# Antibody replacements at the C-terminal tail of a methionine sulfoxide reductase

A glutamate flanked by isoleucine and the terminal valine is the most distinctive residue of this site on peptide methionine sulfoxide reductase from Paracoccaceae. It places a negative charge between two branched, nonpolar side chains at the very end of the sequence.

Target sequence: MTDLFRAALDAIPESYSEGIFEGRRYRIEKAVLAEDRSVKLVARELGGRDYVSLNHYRLARGDQLRPCEMLEAKVRAFVIGVKPIEV

Starting antibody Fv: VH: EVQLVQSGAEVKKPGASVKVSCKASGYTFTDYVSHWVRQAPGQGLEWIGGINLKYGLIKYRQKFQGRVTMTADTSTSTVYMELSSLRSEDTAVYYCARRFPGPDDEKTSFALGVWGQGTLVTVSS VL: DVQVTQSPSSLSASVGDRVTITCRSSQSLLGYRLVQFLSWYLHKPGKAPQLLIYEASKRASGVPDRFSGSGSGTDFTLTISSLQPEDFATYYCMQSLVTPFTFGQGTKVEIK

Predicted complex (target, then binder):
């Protein structure tokens, strides 16, 4: 069974990208660190105040999601539900 | 009928600029991303860039960064590509294309579904 | 940049033959909503390219059912089950997961 969160996180482009979530536009910055063992993602609503921040650690024991001062449900909903703005 | 109609062939000298137009009809122009792709003689297809008017997003292939400008005129449903500092290796057929599927389809493949007829740009001394 | 590589670069075939073209990506093309961001195009000299297959396996509108696509991740295949005279052309795969969008080098299908 594919881990939907991890697959969705991996599908977000590294560095800068933009997406739509619940009708709102976000600037997304994703950094892959420690030879792909750690992912940091920060997203900021353009023209609004919403903010998403997380670290995702890929450990031998399994993946660990660490939201930054927000509910895990919020972070999961964003990563799974954000639609990329693409050319 | 969905259609993309491009401006006519151009002959340019090295160092000049060219601006190719692509007029769209049969769809809501601002709802679809427009792309430019070229093919030099004897070569494959090469993506140049795309413009997403709905979200104000423009992307160029890095090798064209600084020489290419994509613009649009929503009142005439026309997208433009201007390429400056032309070189002989810029000789190619230039195509505009519309992204498929559209934003209302919720499909996500971002393929190039509708194409203009092509514009030959020849750069020679 | 994501590279996509086609094989073969050219082939000769007869009307009625089954033709298979492969496309390999330097990274997985699995993306948003678990969709494969790989498409196939037919291109004849003097004509615009034509979309054949999108999302790796879905035929575009008006494309005959002799064209089929398969594959996932990094390995993709276009199949023409019974080659017709109008199918002699150059075929391209394209990845659209990451900008810049990149095409394979093309596969020229020629009459034997």

All structures and outcomes described here are computational predictions, and none has been checked by experiment. Antibody residues are marked HC (heavy chain) or LC (light chain) and numbered sequentially along each chain, while unmarked residues belong to the target. At the start, the heavy chain gathers around Ile85, Glu86 and Val87, and CDR-L1 covers the preceding stretch from Val82 to Pro84.

## 1. HC Tyr55Asn/LC Tyr32Phe/LC Leu34Ser

HC Tyr55Asn/LC Tyr32Phe/LC Leu34Ser underperforms the starting design in silico. Originally, HC Tyr55 lies against Ile20, Arg25 and Ile85, LC Tyr32 against Val82, Lys83 and Pro84, and LC Leu34 against Leu4. The variant cannot be placed reliably on the target. Asparagine and serine both give up nonpolar surface, a plausible cost, but the effects of the three replacements cannot be separated.

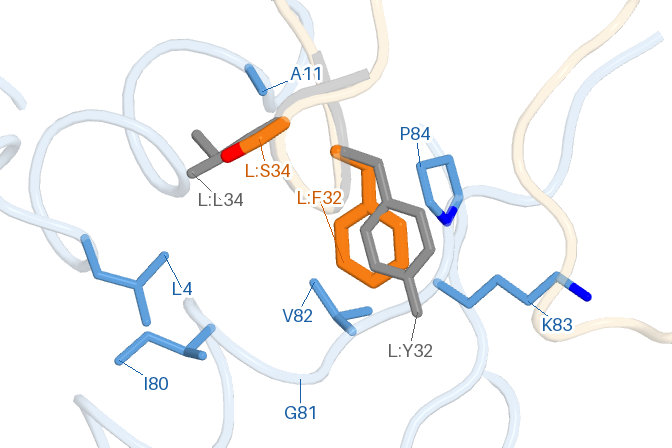
LC Tyr32Phe/LC Leu34Ser overlaid on the earlier pose near Leu4, Val82 and Pro84, with old side chains gray, new ones orange and target residues blue. Dashes in these pictures mark polar contacts in a single prediction; the text goes by what most predictions agree on, which may be fewer bonds.

## 2. HC Gly50Ser/Asn52Arg/Tyr55Lys

Computed binding goes down with HC Gly50Ser/Asn52Arg/Tyr55Lys. In the starting CDR-H2, HC Gly50 grazes Val87, HC Asn52 hydrogen-bonds to the Glu86 backbone, and HC Tyr55 covers the patch around Ile20. The new arrangement is uncertain. Arginine may be too long to reproduce the backbone bond, and lysine would put a positive charge near Arg25.

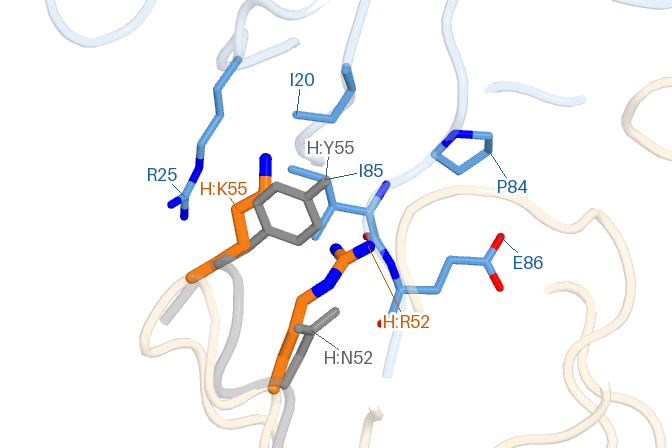
HC Asn52Arg/Tyr55Lys overlaid on the earlier pose, with Ile20, Arg25, Ile85 and Glu86.

## 3. HC Arg99Ser/LC Gly31Met

HC Arg99Ser/LC Gly31Met is predicted to impair binding. HC Arg99 in CDR-H3 donates a hydrogen bond to the Glu86 backbone, and LC Gly31 in CDR-L1 just reaches Ala11. Serine may fall short of the tail, or methionine may crowd the target helix, but no dependable complex emerges to distinguish these possibilities.

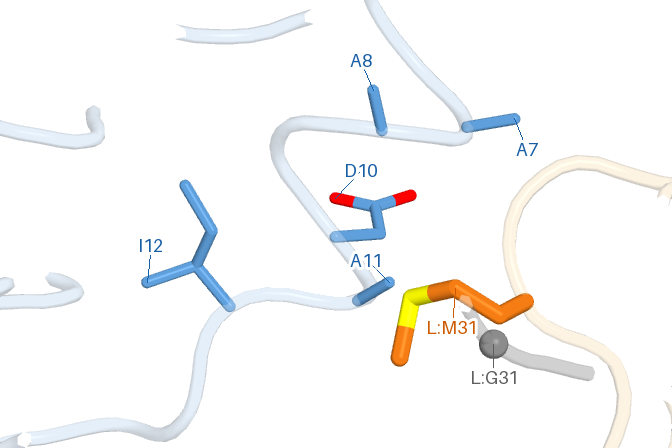
LC Gly31Met overlaid on the earlier pose, with Ala7, Ala8 and Ala11.

## 4. HC Gly50Met/Asn52His/Leu57Met

The CDR-H2 combination HC Gly50Met/Asn52His/Leu57Met lowers computed binding. HC Leu57 initially runs along Ile85, Glu86 and Val87, complementing the backbone bond from HC Asn52 and the faint contact of HC Gly50 with Val87. The variant's contacts are unresolved, although added bulk at HC positions 50 and 52 could leave the tail too little room.

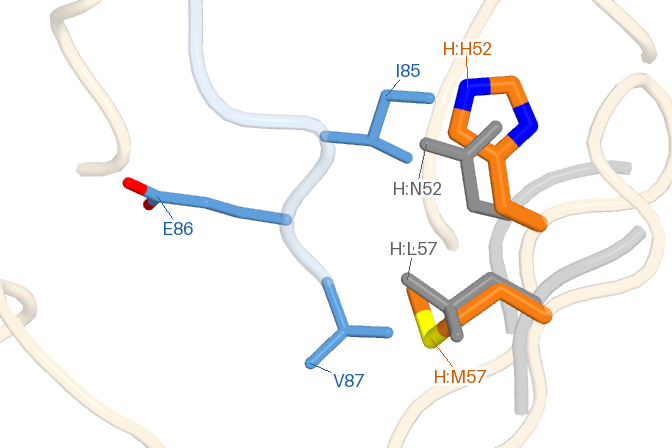
HC Asn52His/Leu57Met overlaid on the earlier pose, with Ile85, Glu86 and Val87.

## 5. HC Val33Glu/LC Leu30Gly

With HC Val33Glu/LC Leu30Gly, the design underperforms in silico. HC Val33 in CDR-H1 offers Val87 a nonpolar surface, while LC Leu30 only brushes Ala11. Glutamate is probably a poor neighbour for a valine on an acidic tail, and glycine may loosen CDR-L1. Both ideas rest on the starting structure, because the variant has no well-defined placement.

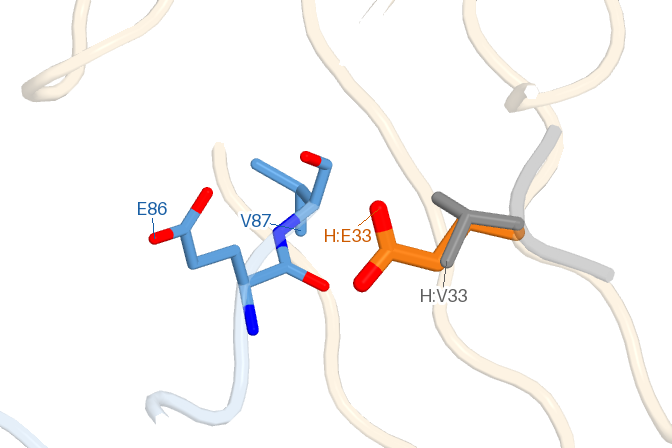
HC Val33Glu overlaid on the earlier pose, with Glu86 and Val87.

## 6. HC Asn52Lys/Leu57Asn

Predicted binding weakens with HC Asn52Lys/Leu57Asn. This step alters both the residue that bonds to the Glu86 backbone and the leucine lying along the tail, and it yields no trustworthy geometry. Lysine differs from asparagine in reach and charge, and asparagine lacks the hydrophobic surface of leucine, so either replacement could be responsible.

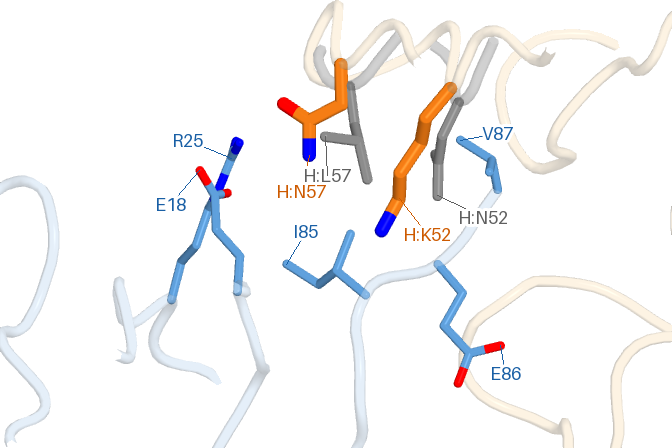
HC Asn52Lys/Leu57Asn overlaid on the earlier pose, with Arg25, Ile85, Glu86 and Val87.

## 7. HC His35Phe/HC Glu106Asp/LC Tyr32Gln

HC His35Phe/HC Glu106Asp/LC Tyr32Gln sends computed binding down. Beforehand, HC His35 meets Val87, HC Glu106 forms a salt bridge with Lys83, and the LC Tyr32 ring covers Val82 to Pro84. Where the new side chains settle is unclear. The shorter aspartate may strain the salt bridge, phenylalanine lacks the polar nitrogens of histidine, and glutamine offers no aromatic face.

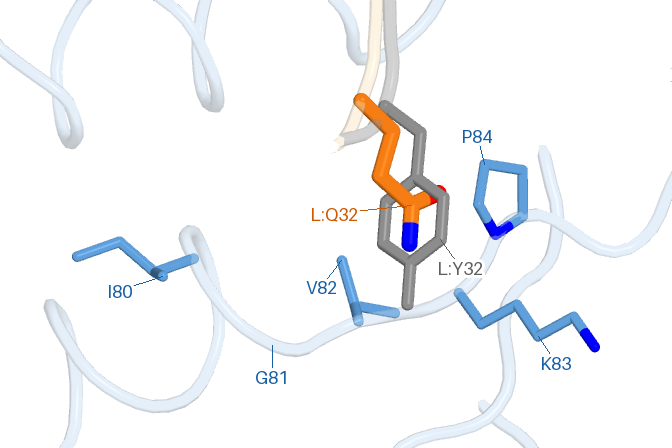
LC Tyr32Gln overlaid on the earlier pose, with Val82, Lys83 and Pro84.

## 8. HC Pro103Ser/HC Phe110Asn/LC Gly31Trp

The combination HC Pro103Ser/HC Phe110Asn/LC Gly31Trp is predicted to impair binding. In CDR-H3, HC Phe110 originally rests against Glu86, whereas HC Pro103 has no consistent target partner. The variant docks ambiguously. As in step 3, a large side chain replaces the glycine beside Ala11, which hints at limited space there, though neither step tests that replacement alone.

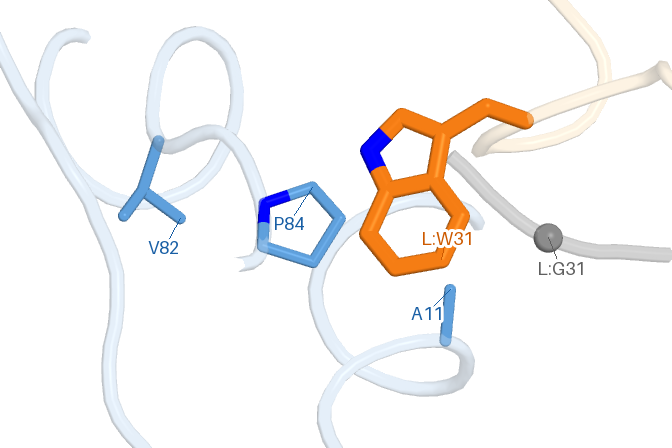
LC Gly31Trp, shown with Ala11, Val82 and Pro84.

## 9. HC Gly50Val

HC Gly50Val on its own underperforms in silico. The glycine makes only glancing contact with Val87, yet replacing it leaves the complex without a reliable pose. Its value probably lies in having no side chain, which either leaves room for the target's last residue or preserves the local shape of the antibody. The losses with serine and methionine here fit that reading.

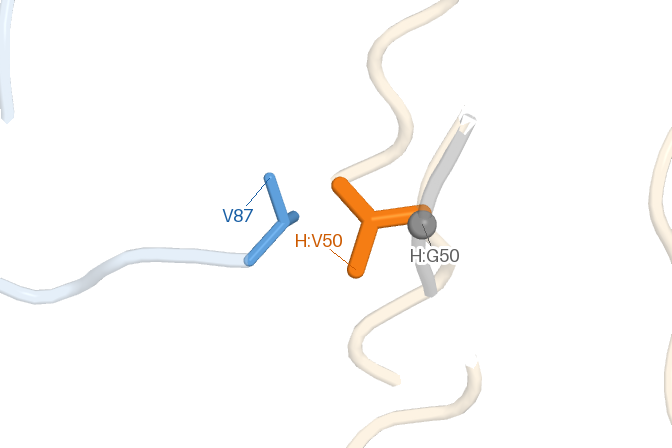
HC Gly50Val overlaid on the earlier pose, with Val87.

## 10. HC Arg99Lys/HC Phe110Val/LC Thr99Gly

Computed binding is essentially unchanged by HC Arg99Lys/HC Phe110Val/LC Thr99Gly, so the starting design remains the best design so far. HC Lys99 loses the arginine's bond to the Glu86 backbone, and HC Val110 merely skims Val87 where phenylalanine lay against Glu86. LC Gly99 gives up a marginal contact with Val87, and LC Tyr32 loses Val82.

These losses do not explain the neutral result. It does suggest that HC Arg99 and HC Phe110 are replaceable in this setting, which adds suspicion to the LC Gly31 replacements in steps 3 and 8.

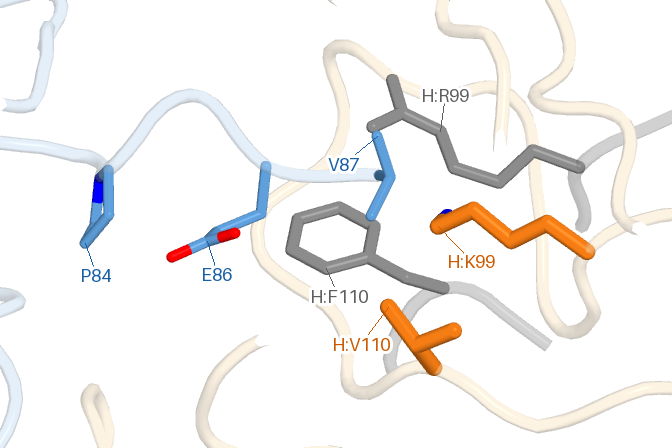
HC Arg99Lys/Phe110Val, shown with Pro84, Glu86 and Val87.

## 11. HC Tyr55Asp

The single replacement HC Tyr55Asp is predicted to impair binding. Tyrosine spans Ile20, Arg25 and Ile85, and with aspartate the antibody finds no convincing position. Although a carboxylate could in principle pair with Arg25, this patch appears to prefer a broad ring that covers the isoleucines. The earlier variants carrying asparagine and lysine are consistent with that preference.

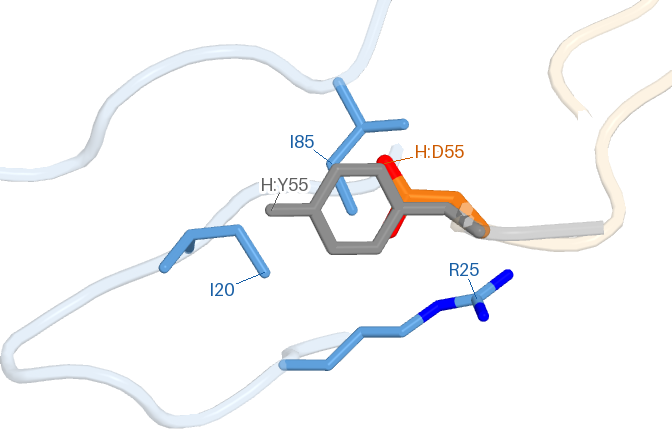
HC Tyr55Asp overlaid on the earlier pose, with Ile20, Arg25 and Ile85.

## 12. HC Asn52Asp/HC Tyr55Ala/LC Tyr32Asn

Computed binding falls with HC Asn52Asp/HC Tyr55Ala/LC Tyr32Asn. The step removes the rings over the Ile20 patch and the Val82 to Pro84 stretch. It also turns the amide that bonds to the Glu86 backbone into an acid, which cannot donate a hydrogen bond and may repel the glutamate. Any of these could matter, and the variant's structure is too uncertain to say which.

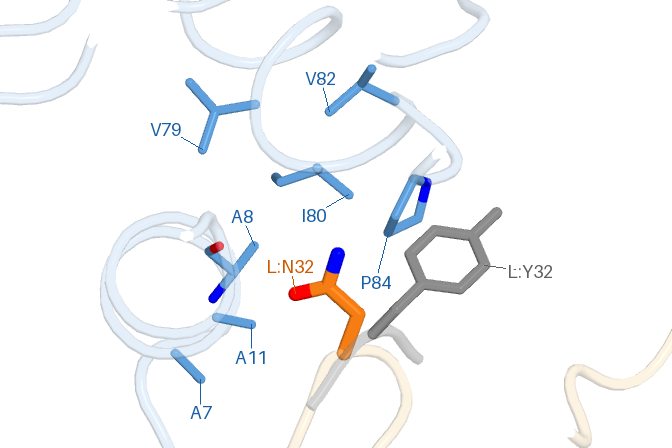
LC Tyr32Asn overlaid on the earlier pose, with Ala11, Ile80, Val82 and Pro84.

## 13. HC His35Glu

HC His35Glu alone underperforms the starting design in silico. The histidine sits against Val87, and no credible pose remains once it is replaced. A likely reason is that a partly buried negative charge suits neither the valine nor the nearby Glu86. Phenylalanine here is also part of a losing variant, so the compact, polar ring itself may matter.

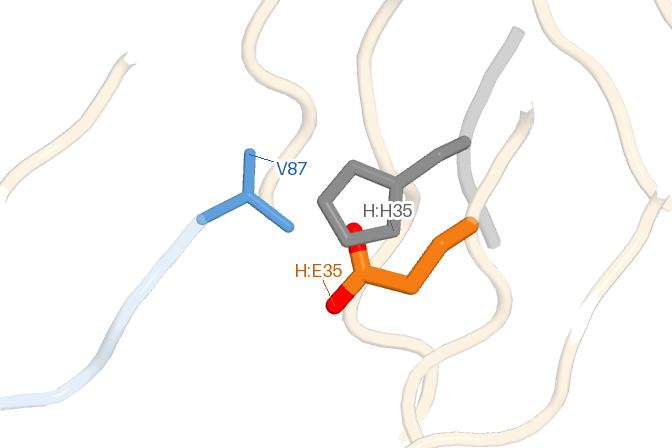
HC His35Glu, shown with Val87.

## 14. LC Tyr32Phe/Phe37Tyr

LC Tyr32Phe/Phe37Tyr outperforms the starting design in silico by a wide margin and becomes the best design so far. LC Phe32 retains Val82, Lys83 and Pro84 and also reaches Ile12, Pro13 and Ile28. LC Tyr37 settles against Pro84, where the former phenylalanine had no lasting contact. Elsewhere, HC Phe110 gains Ile85 and LC Leu34 gains Ala7, while HC Leu57 releases Ile85 and Val87.

Removing the hydroxyl plausibly lets the LC Phe32 ring sink into a hydrophobic pocket. The credit nevertheless belongs to the pair, since neither replacement is tested alone and LC Tyr32Phe also appears in the losing variant of step 1.

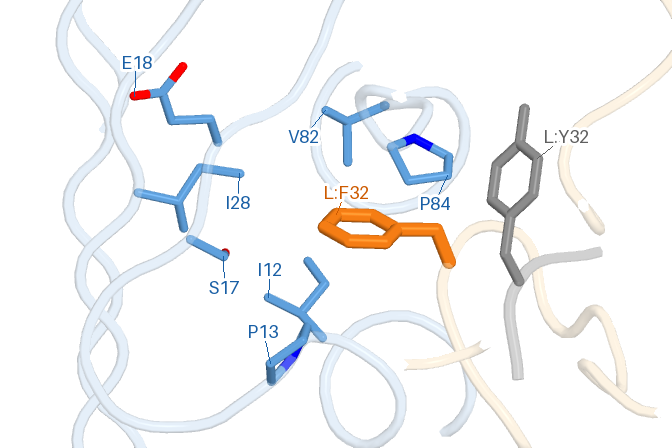
LC Tyr32Phe, shown with Ile12, Pro13, Ile28, Val82 and Pro84.

## 15. LC Leu34Ser

Adding LC Leu34Ser to this new background lowers computed binding, and the replacement is dropped. Leucine lies on Ala7 and Ala8 of the target helix, whereas serine makes no persistent contact. LC Phe32 also loses Ile28, and HC Asn52 loses its bond to the Glu86 backbone. A nonpolar contact on the helix therefore seems to steady both antibody chains, and its removal may contribute to the outcome of step 1.

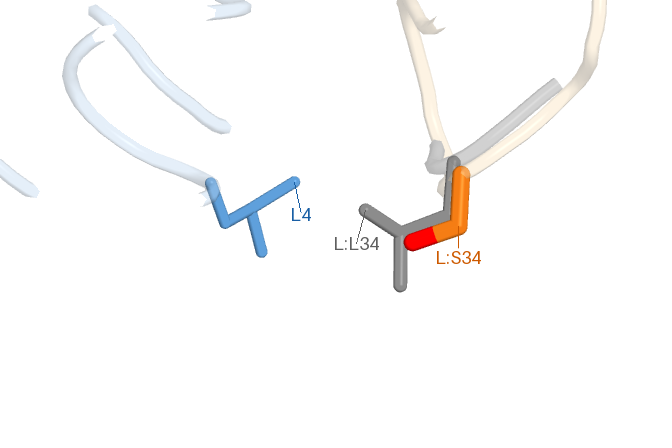
LC Leu34Ser, with the previous binder overlaid on the new pose and Leu4 drawn.

## 16. HC Phe100Ile/LC Val35Ile/LC Phe101Arg

HC Phe100Ile/LC Val35Ile/LC Phe101Arg is predicted to improve binding over the step 14 design, and all three replacements are carried forward. HC position 100 and LC position 35 have no stable target contact before or after. LC Phe101 in CDR-L3 no longer holds Val87 by this stage, and the arginine replacing it lightly touches Glu86 and Val87. A positive charge near the acidic tail may help, but the two isoleucines could equally act by adjusting loop shape.

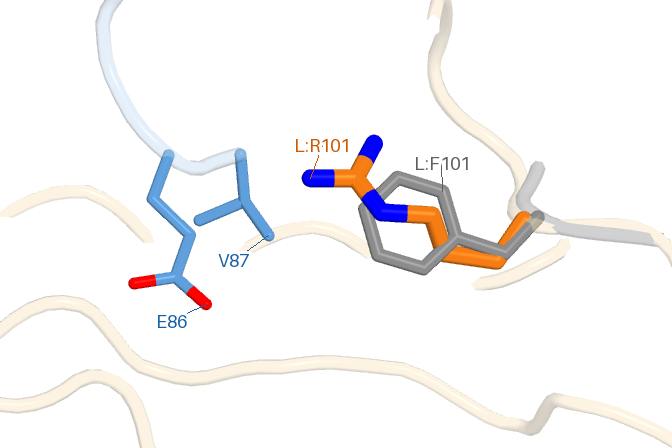
LC Phe101Arg, shown with Glu86 and Val87.

## 17. HC Asp105Glu

Computed binding goes up with HC Asp105Glu relative to the step 16 design, and the replacement is kept. The CDR-H3 aspartate only grazes Lys83, while the longer glutamate lies near Glu86, a pairing of like charges that does not explain the gain. The benefit may be indirect, because LC Arg33 now forms a hydrogen bond to the Ile80 backbone.

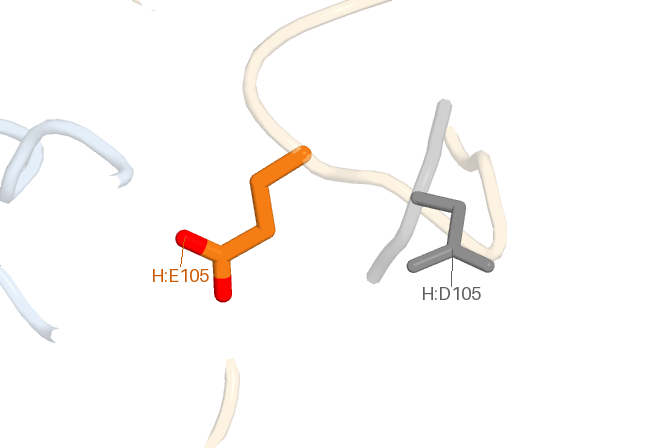
HC Asp105Glu, with the previous binder overlaid on the new pose and no target residue near enough to be drawn.

## The final design and what the target favors

The step 17 design is the best overall and far outperforms the start in silico, with a confidently predicted interface. It carries HC Phe100Ile/Asp105Glu and LC Tyr32Phe/Val35Ile/Phe37Tyr/Phe101Arg.

Final sequence: VH: EVQLVQSGAEVKKPGASVKVSCKASGYTFTDYVSHWVRQAPGQGLEWIGGINLKYGLIKYRQKFQGRVTMTADTSTSTVYMELSSLRSEDTAVYYCARRIPGPDEEKTSFALGVWGQGTLVTVSS VL: DVQVTQSPSSLSASVGDRVTITCRSSQSLLGFRLIQYLSWYLHKPGKAPQLLIYEASKRASGVPDRFSGSGSGTDFTLTISSLQPEDFATYYCMQSLVTPRTFGQGTKVEIK

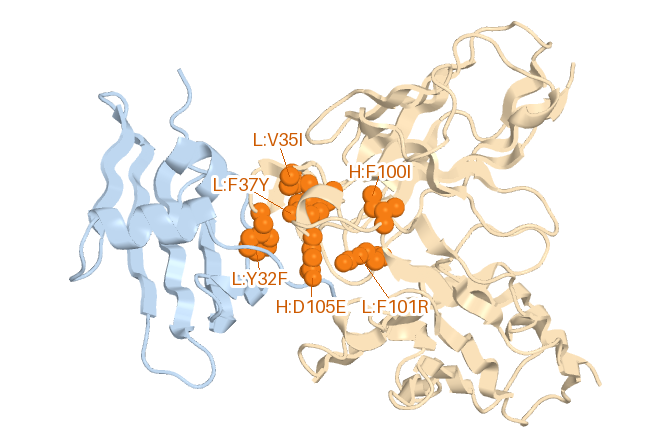
The whole final complex, with the target pale blue, the binder pale orange and side chains that differ from the start as orange spheres.

On the light chain, the predictions favor a largely hydrophobic CDR-L1. Phenylalanine at LC position 32 occupies the pocket lined by Ile12, Pro13, Ile28, Val82 and Pro84, partnered by LC Tyr37 against Pro84. LC Leu34 supplies nonpolar contact with the helix at Ala7, and LC Arg33 bonds to the Ile80 backbone.

On the heavy chain, they favor an aromatic HC Tyr55 over Ile20 and Ile85, a small nonpolar HC Val33 beside Val87, and glycine at HC position 50. Glu86 is best met by polar and positive groups. In the final model, HC Asn52 bonds to its backbone, HC His35 hydrogen-bonds to it, and HC Arg99 forms a salt bridge, although that arginine appears replaceable in the starting background.

The clearest things to avoid are an acid at HC position 35 or 55, valine at HC position 50, and serine at LC position 34, each of which lowers predicted binding alone. Combined replacements argue more tentatively against bulk at LC position 31, a polar amide at LC position 32, an acid at HC position 33, and replacing HC Asn52.